# Minibinder substitutions against a histidine phosphatase family protein

A tryptophan on a loop offered a broad aromatic surface at this site on a histidine phosphatase family protein from a Polyangiaceae bacterium. The binder was a 65-residue miniprotein. Every structure and binding outcome here was computed, and none was measured.

Target sequence: MKRLVVMRHAKSDWDAGASSDHERPLNERGRREAPSVGRELAERGYAPDIVLTSDSKRTTETLELAQPFWPNAKVVAMRALYHAGIVEVRDALPSVPTDAETLLVLGHNPGWEGMVSQLSGKHVEMKTSYAAVLESDADSFDAALAPGAKLKLVAMIKPHA

Starting binder: MRRYFVEAVRPDGRRVTASVPADRDERRLRRSLRRLFDAAFRLARRGYRIRPYADDGESLRDLFD

Here is the predicted structure of the unmutated complex.
Amino acid sequence: MKRLVVMRHAKSDWDAGASSDHERPLNERGRREAPSVGRELAERGYAPDIVLTSDSKRTTETLELAQPFWPNAKVVAMRALYHAGIVEVRDALPSVPTDAETLLVLGHNPGWEGMVSQLSGKHVEMKTSYAAVLESDADSFDAALAPGAKLKLVAMIKPHA
Amino acid sequence: MRRYFVEAVRPDGRRVTASVPADRDERRLRRSLRRLFDAAFRLARRGYRIRPYADDGESLRDLFD
């Protein structure tokens, strides 16, 4: 069994003096919401073994706030996941240990929302800080995420104050 | 859905509109949206209020968060 957690970054600022979209930081709401999602993932047994994340400021800040709840998670940051989708996630699977059970991918819409909808066969809404939990009976992430594969959407973790 | 738009308006009434095709090919769409995000960001830094929308009138504000 393999578990995929698809997490969208927390809410960010437009007017924080950043030099580009890539460098936009989280706002105060995002900083409050990211830990709540990180904690709930851990409490429900969905803490990742490995995180693949976009290297943007808002994704790295989201991770910094959530990862204290995931003490055993390894982290790989990749420019290729900035504004990415399922194809880029598949291309990144060589970075995932074969014995990893829970993979978290941290990124951006519309690609992240599209990925969950495609993999689950359901129309879903992925707001900032949302984490979709998907499960497959496959023995590898390569098989679980193969073209045409379907996963069971078992939870949508949403932030709360 | 054929096009995504960003309308940007300053308090003094200056207005800019940019758009990209809502391509059915996800990779082309994501590439075009990245350019639209960067343009919207530059306009917001100059004091423009950003209003993203689809040509059917749907607000795209959540997408730009």
């Amino acid at each position: 069994m393999k578990r995929l957690v698809v997490m969208r970054h927390a809410k960010s600022d437009w007017d924080a003096g950043a030099s580009s979209d890539h460098e936009r930081p989280l706002n105060e709401r995002g900083r409050r919401e990211a830990p709540s999602v990180g904690r709930e993932l851990a409490e429900r047994g969905y803490a990742p073994d490995i995180v693949l994340t976009s290297d943007s400021k808002r994704t790295t800040e989201t991770l910094e706030l959530a990862q204290p709840f995931w003490p055993n998670a390894k982290v790989v940051a990749m420019r290729a996941l900035y504004h990415a989708g399922i194809v880029e996630v598949r291309d990144a699977l060589p970075s995932v240990p074969t014995d990893a059970e829970t993979l978290l991918v941290l990124g951006h819409n519309p690609g992240w929302e599209g990925m969950v909808s495609q993999l689950s066969g359901k129309h879903v809404e992925m707001k900032t800080s949302y984490a979709a939990v998907l499960e497959s009976d496959a023995d590898s992430f390569d098989a679980a995420l193969a073209p045409g594969a379907k996963l069971k959407l078992v939870a949508m973790i949403k932030p709360h104050a | 859905m054929r096009r995504y738009f960003v309308e940007a308006v300053r308090p003094d009434g200056r207005r800019v509109t940019a758009s990209v095709p809502a391509d059915r090919d996800e990779r082309r769409l994501r590439r075009s949206l990245r350019r639209l995000f960067d343009a919207a960001f530059r306009l917001a830094r100059r004091g423009y209020r950003i209003r993203p929308y689809a040509d059917d009138g749907e607000s795209l504000r959540d997408l730009f968060d």

The binder's first helix ran from target Glu88, past His83, to that tryptophan, Trp14. Its C-terminal tail lay against target Arg8, Lys11, Trp14 and Pro110. Each mutant carried one binder substitution and was compared with the reference, the best design up to that point.

## Phe64Ile

Carrying Phe64Ile, the binder was predicted to attach less firmly. In the tail, Phe64 had rested against target Trp14 and hydrogen-bonded to it through the backbone. The mutant could not be placed reliably, but isoleucine probably made a poor replacement for a flat ring against the indole.

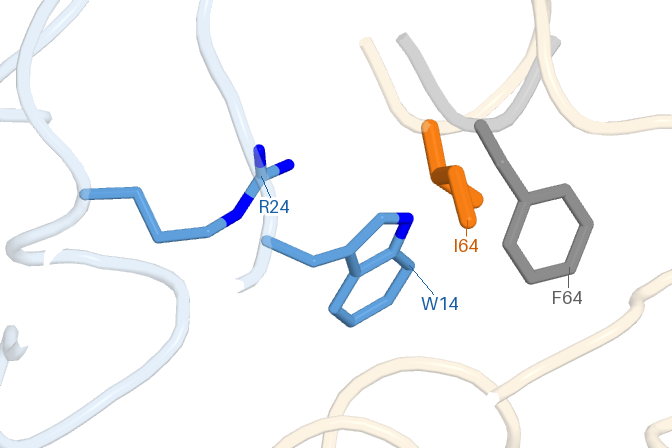
Phe64Ile near target Trp14 and Arg24, with the old side chain gray, the new one orange and target residues blue. Here and below, any dashes link polar atoms that lie close in one sampled model; the text goes by what most predictions agree on, which may be fewer bonds.

## Ala40Pro

Swapped into the reference, Ala40Pro impaired predicted binding. Ala40 had touched target Trp14 from the first helix, and the mutant's position was uncertain. Proline lacks the amide hydrogen that helical bonding requires, so it probably distorted this stretch.

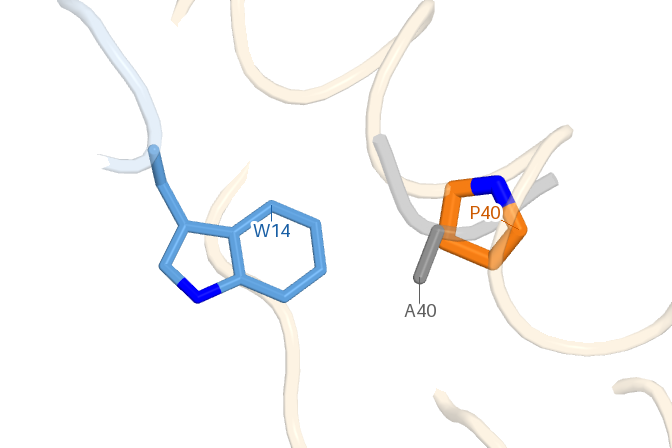
Ala40Pro beside target Trp14, with the mutant laid onto the earlier pose.

## Arg30His

In the Arg30His mutant, predicted recognition of the target improved, making it the new reference. From the first helix, Arg30 had contacted target Ala84, hydrogen-bonded to the His83 backbone and formed a salt bridge with Glu88. Histidine instead nestled against Ala84, Gly85 and Glu88, hydrogen-bonding to the last. A compact polar ring may have fitted better than a long, flexible chain. Nearby, binder Arg27 gained a salt bridge with target Asp91, and binder Arg34 was no longer close to the like-charged target Arg79.

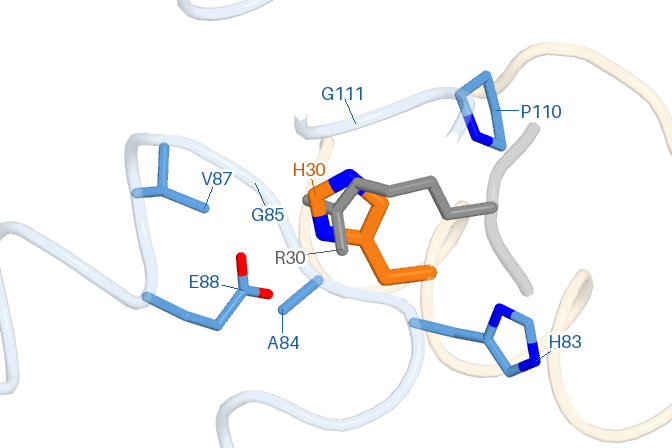
Arg30His among target residues including His83, Ala84, Gly85 and Glu88.

## Arg27Tyr

With Arg27Tyr, the binder was expected to hold the target less firmly. Arg27, early in the first helix, had leaned on target Val87 and paired with Asp91. No dependable arrangement emerged for the mutant, though losing a positive charge beside an acidic patch was a plausible cause.

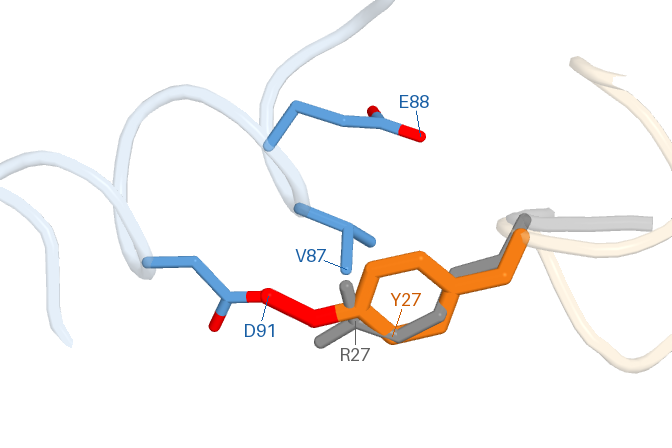
Arg27Tyr with target Val87, Glu88 and Asp91.

## Phe37Arg

Introducing Phe37Arg weakened modelled binding. Phe37 had lain against target His83 from the middle of the helix. The mutant's placement was unresolved, but a charged, flexible side chain probably suited this spot less than a nonpolar ring.

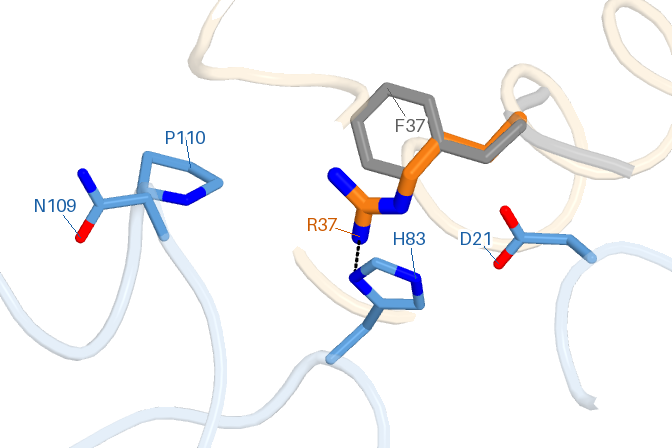
Phe37Arg with target Asp21, His83, Asn109 and Pro110.

## Ile50Thr

The Ile50Thr mutant was predicted to recognize the target about as well as the reference, and was not kept. Ile50, on the third strand, had made no consistent target contact, and threonine only grazed target Trp14. Binder Asp65 gained a salt bridge with target Arg8, without evident benefit.

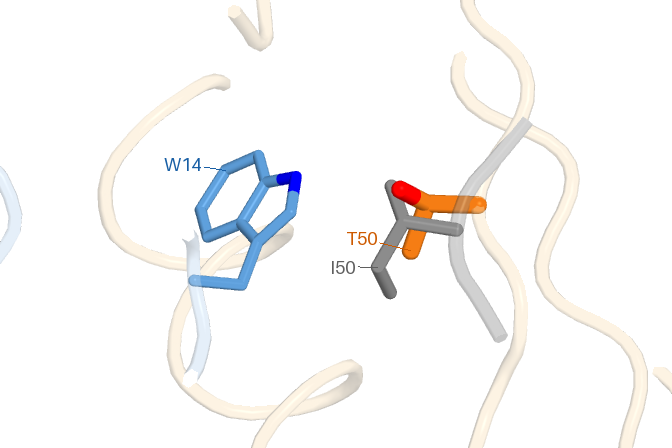
Ile50Thr near target Trp14.

## Phe41Pro

Bearing Phe41Pro, the binder was predicted to attach far less firmly. Phe41 had reached from the helix to target Trp14, Ala18, Ser20, Asp21 and Arg24. The mutant found no trustworthy position. Proline probably both emptied this niche and disrupted the helix.

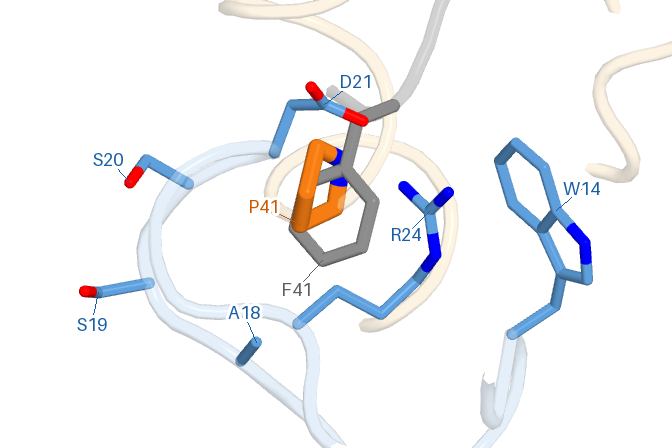
Phe41Pro with target Trp14, Ala18 through Asp21, and Arg24.

## Glu26Asn

Placed in the reference, Glu26Asn reduced computed binding. Glu26, near the start of the helix, had touched target Val87, and the mutant complex was too uncertain to interpret. That modest contact did not clearly explain the loss, although asparagine is shorter and generally less comfortable in helices.

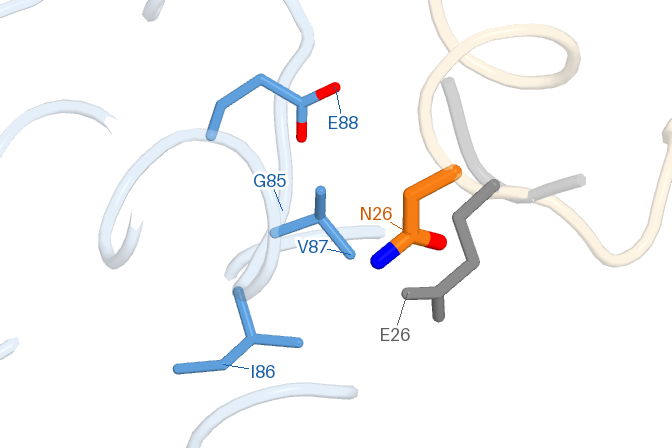
Glu26Asn beside target Gly85 through Glu88.

## Phe41Ile

In the Phe41Ile mutant, predicted recognition was better, and this design became the reference. Isoleucine kept phenylalanine's contacts with target Trp14, Ser20, Asp21 and Arg24, giving up Ala18. Farther along the helix, binder His30 gained contact with target His83 and a hydrogen bond to its backbone, while binder Arg27 paired with target Glu88. A smaller hydrophobic group may have let the helix settle better while, unlike proline, preserving its backbone bonding.

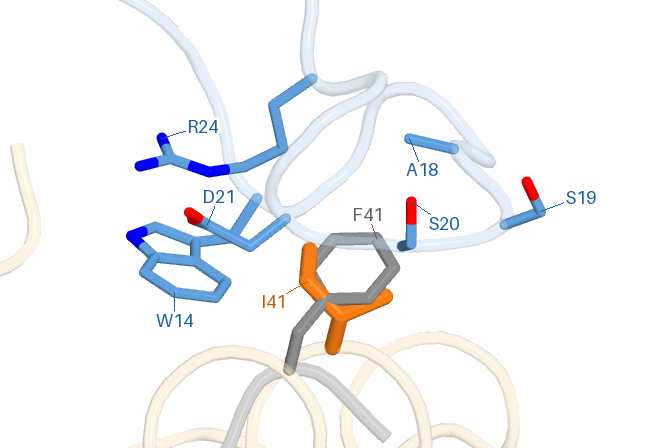
Phe41Ile with target Trp14, Ala18 through Asp21, and Arg24.

## His30Lys

Given His30Lys, the binder was expected to attach much more weakly. His30 had sat against target His83 and Ala84, hydrogen-bonding to the His83 backbone. Lysine made no lasting contact, and the binder adopted a different pose. Since arginine had also been less favorable than histidine, ring shape and hydrogen-bond geometry seemed to matter more here than positive charge.

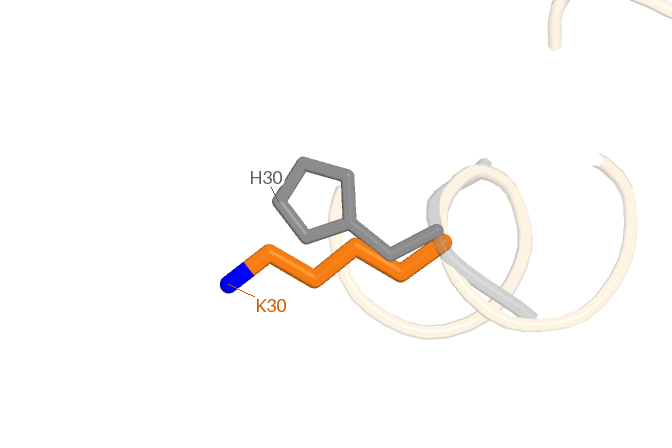
His30Lys with the old binder laid onto the new pose, and no target residue near enough to draw.

## Arg45Ala

Substituted into the reference, Arg45Ala left predicted binding about unchanged and was not carried forward. Arg45, late in the helix, had touched target Ser19, whereas alanine made no regular contact. This peripheral interaction appeared dispensable in that design.

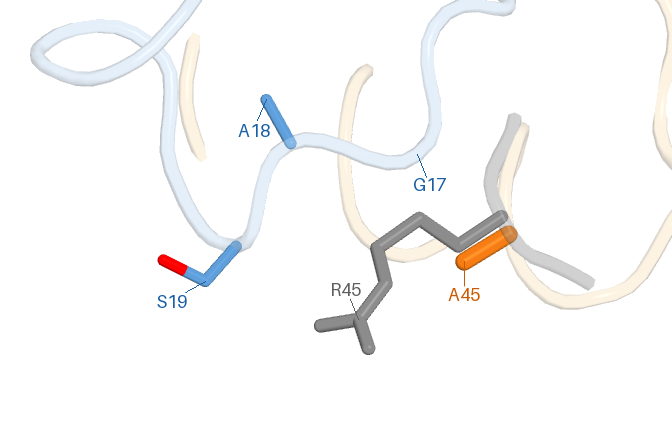
Arg45Ala near target Gly17, Ala18 and Ser19.

## Asp62Glu

For the Asp62Glu mutant, modelled recognition roughly equalled that of the reference, which stayed in place. Asp62 in the tail had formed a backbone hydrogen bond with target Arg8, but glutamate did not consistently reach the target. Binder Leu63 also left target Asn109 and Pro110. New contacts may have compensated, including binder Tyr4 with target Pro110, binder Ile50 with target Trp14, and a salt bridge from binder Arg61 to target Glu113.

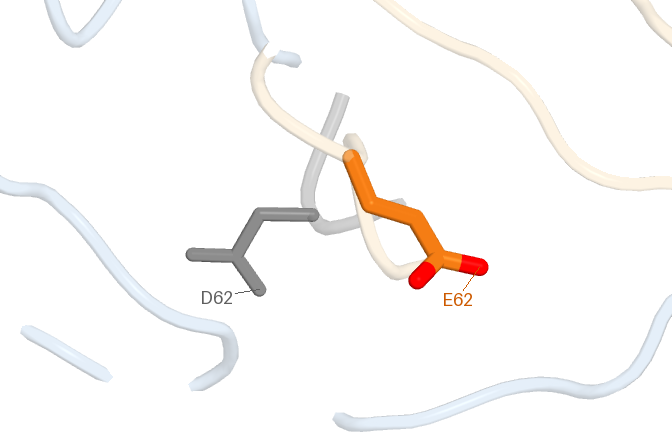
Asp62Glu with the old binder laid onto the new pose, and no target residue near enough to draw.

## Arg27Lys

Carrying Arg27Lys, the binder was predicted to attach about as firmly, so arginine stayed. Arg27 had formed salt bridges with target Glu88 and Asp91, while lysine merely brushed Val87 and Glu88. Set beside the tyrosine result, this suggested that a flexible positive side chain near the acidic patch sufficed without precise pairing.

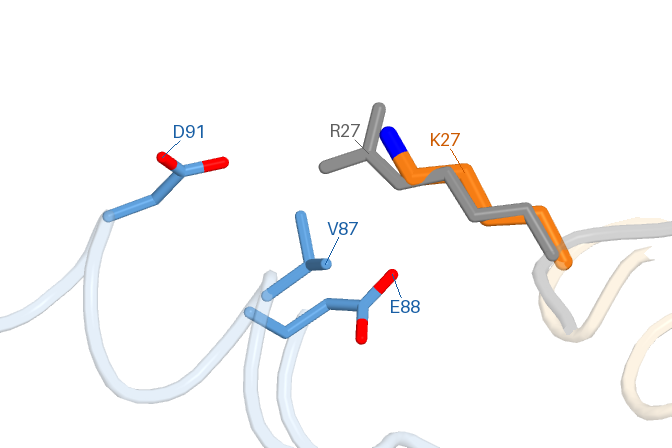
Arg27Lys with target Val87, Glu88 and Asp91.

## Ala44Val

Swapped into the reference, Ala44Val greatly boosted predicted binding and was adopted. From late in the helix, Ala44 had scarcely reached target Trp14. Valine pressed against it, and binder Ile50 came into contact with the same residue. The added methyl groups probably filled a gap and buried more of the indole. This apparently outweighed a new proximity between negatively charged binder Asp62 and target Glu125.

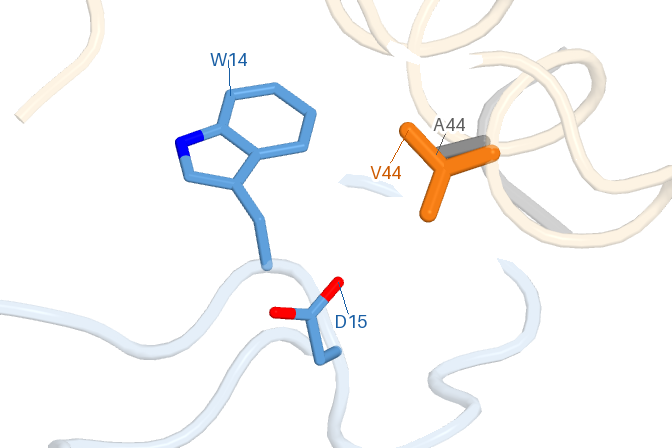
Ala44Val beside target Trp14 and Asp15.

## Arg45Leu

In the Arg45Leu mutant, predicted recognition was far poorer. In this reference, Arg45 had touched target Ser19 and also hydrogen-bonded to the Ala18 backbone. The mutant could not be positioned with confidence. Because alanine had been tolerated earlier, losing arginine was not a sufficient explanation by itself. Leucine's greasy bulk may have suited this polar edge badly, or the hydrogen bond may have become important alongside binder Val44.

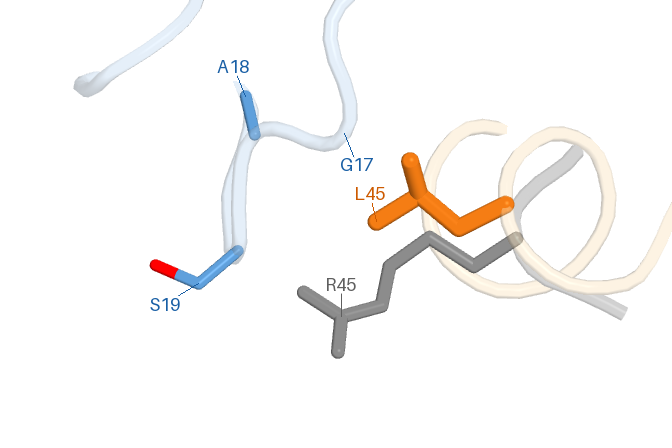
Arg45Leu near target Gly17, Ala18 and Ser19, with the mutant laid onto the earlier pose.

## Phe37His

With Phe37His, the binder was expected to attach far less firmly. Histidine retained phenylalanine's contacts with target Asp21 and His83 and added Trp14, so local contacts did not explain the drop. Elsewhere, binder His30 lost touch with target Pro110, and binder Asp65 lost its backbone hydrogen bond with target Arg24. Together with the arginine mutant, this suggested that position 37 needed a nonpolar side chain, and that an aromatic ring alone was insufficient.

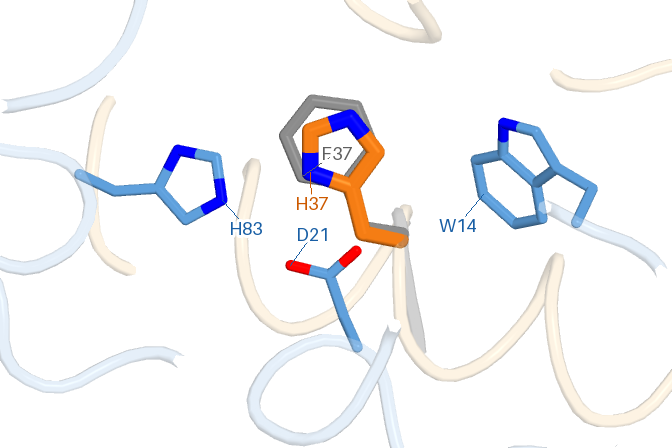
Phe37His with target Trp14, Asp21 and His83.

## The resulting design

The best design was Arg30His+Phe41Ile+Ala44Val. Its predicted binding was far better than that of the starting binder, and its interface was modelled with confidence.

Final binder: MRRYFVEAVRPDGRRVTASVPADRDERRLHRSLRRLFDAAIRLVRRGYRIRPYADDGESLRDLFD

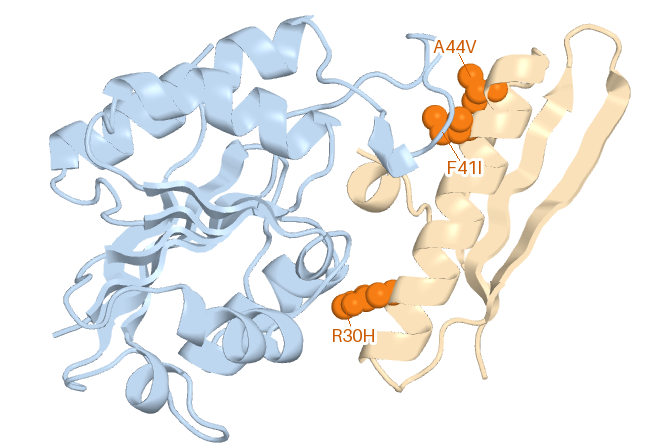
The final complex, with the target pale blue, the binder pale orange and the substituted side chains as orange spheres.

## What the predictions favored

The predictions favored hydrophobic cover for target Trp14, supplied by binder Ala40, Ile41, Val44, Ile50 and Phe64. Size mattered position by position: isoleucine was preferred to phenylalanine at 41, valine to alanine at 44, and phenylalanine to isoleucine at 64.

Around target His83, they favored a compact hydrogen-bonding histidine at binder position 30 and a nonpolar phenylalanine at 37. Arginine or lysine suited position 27, near target Glu88 and Asp91. Binder Leu33, Arg34, Asp38, Leu63 and Asp65 also contributed contacts, but were never varied.

The changes to avoid, by these predictions, were proline within the binding helix, polar or charged replacements for Phe37, lysine at 30, tyrosine at 27, asparagine at 26 and leucine at 45.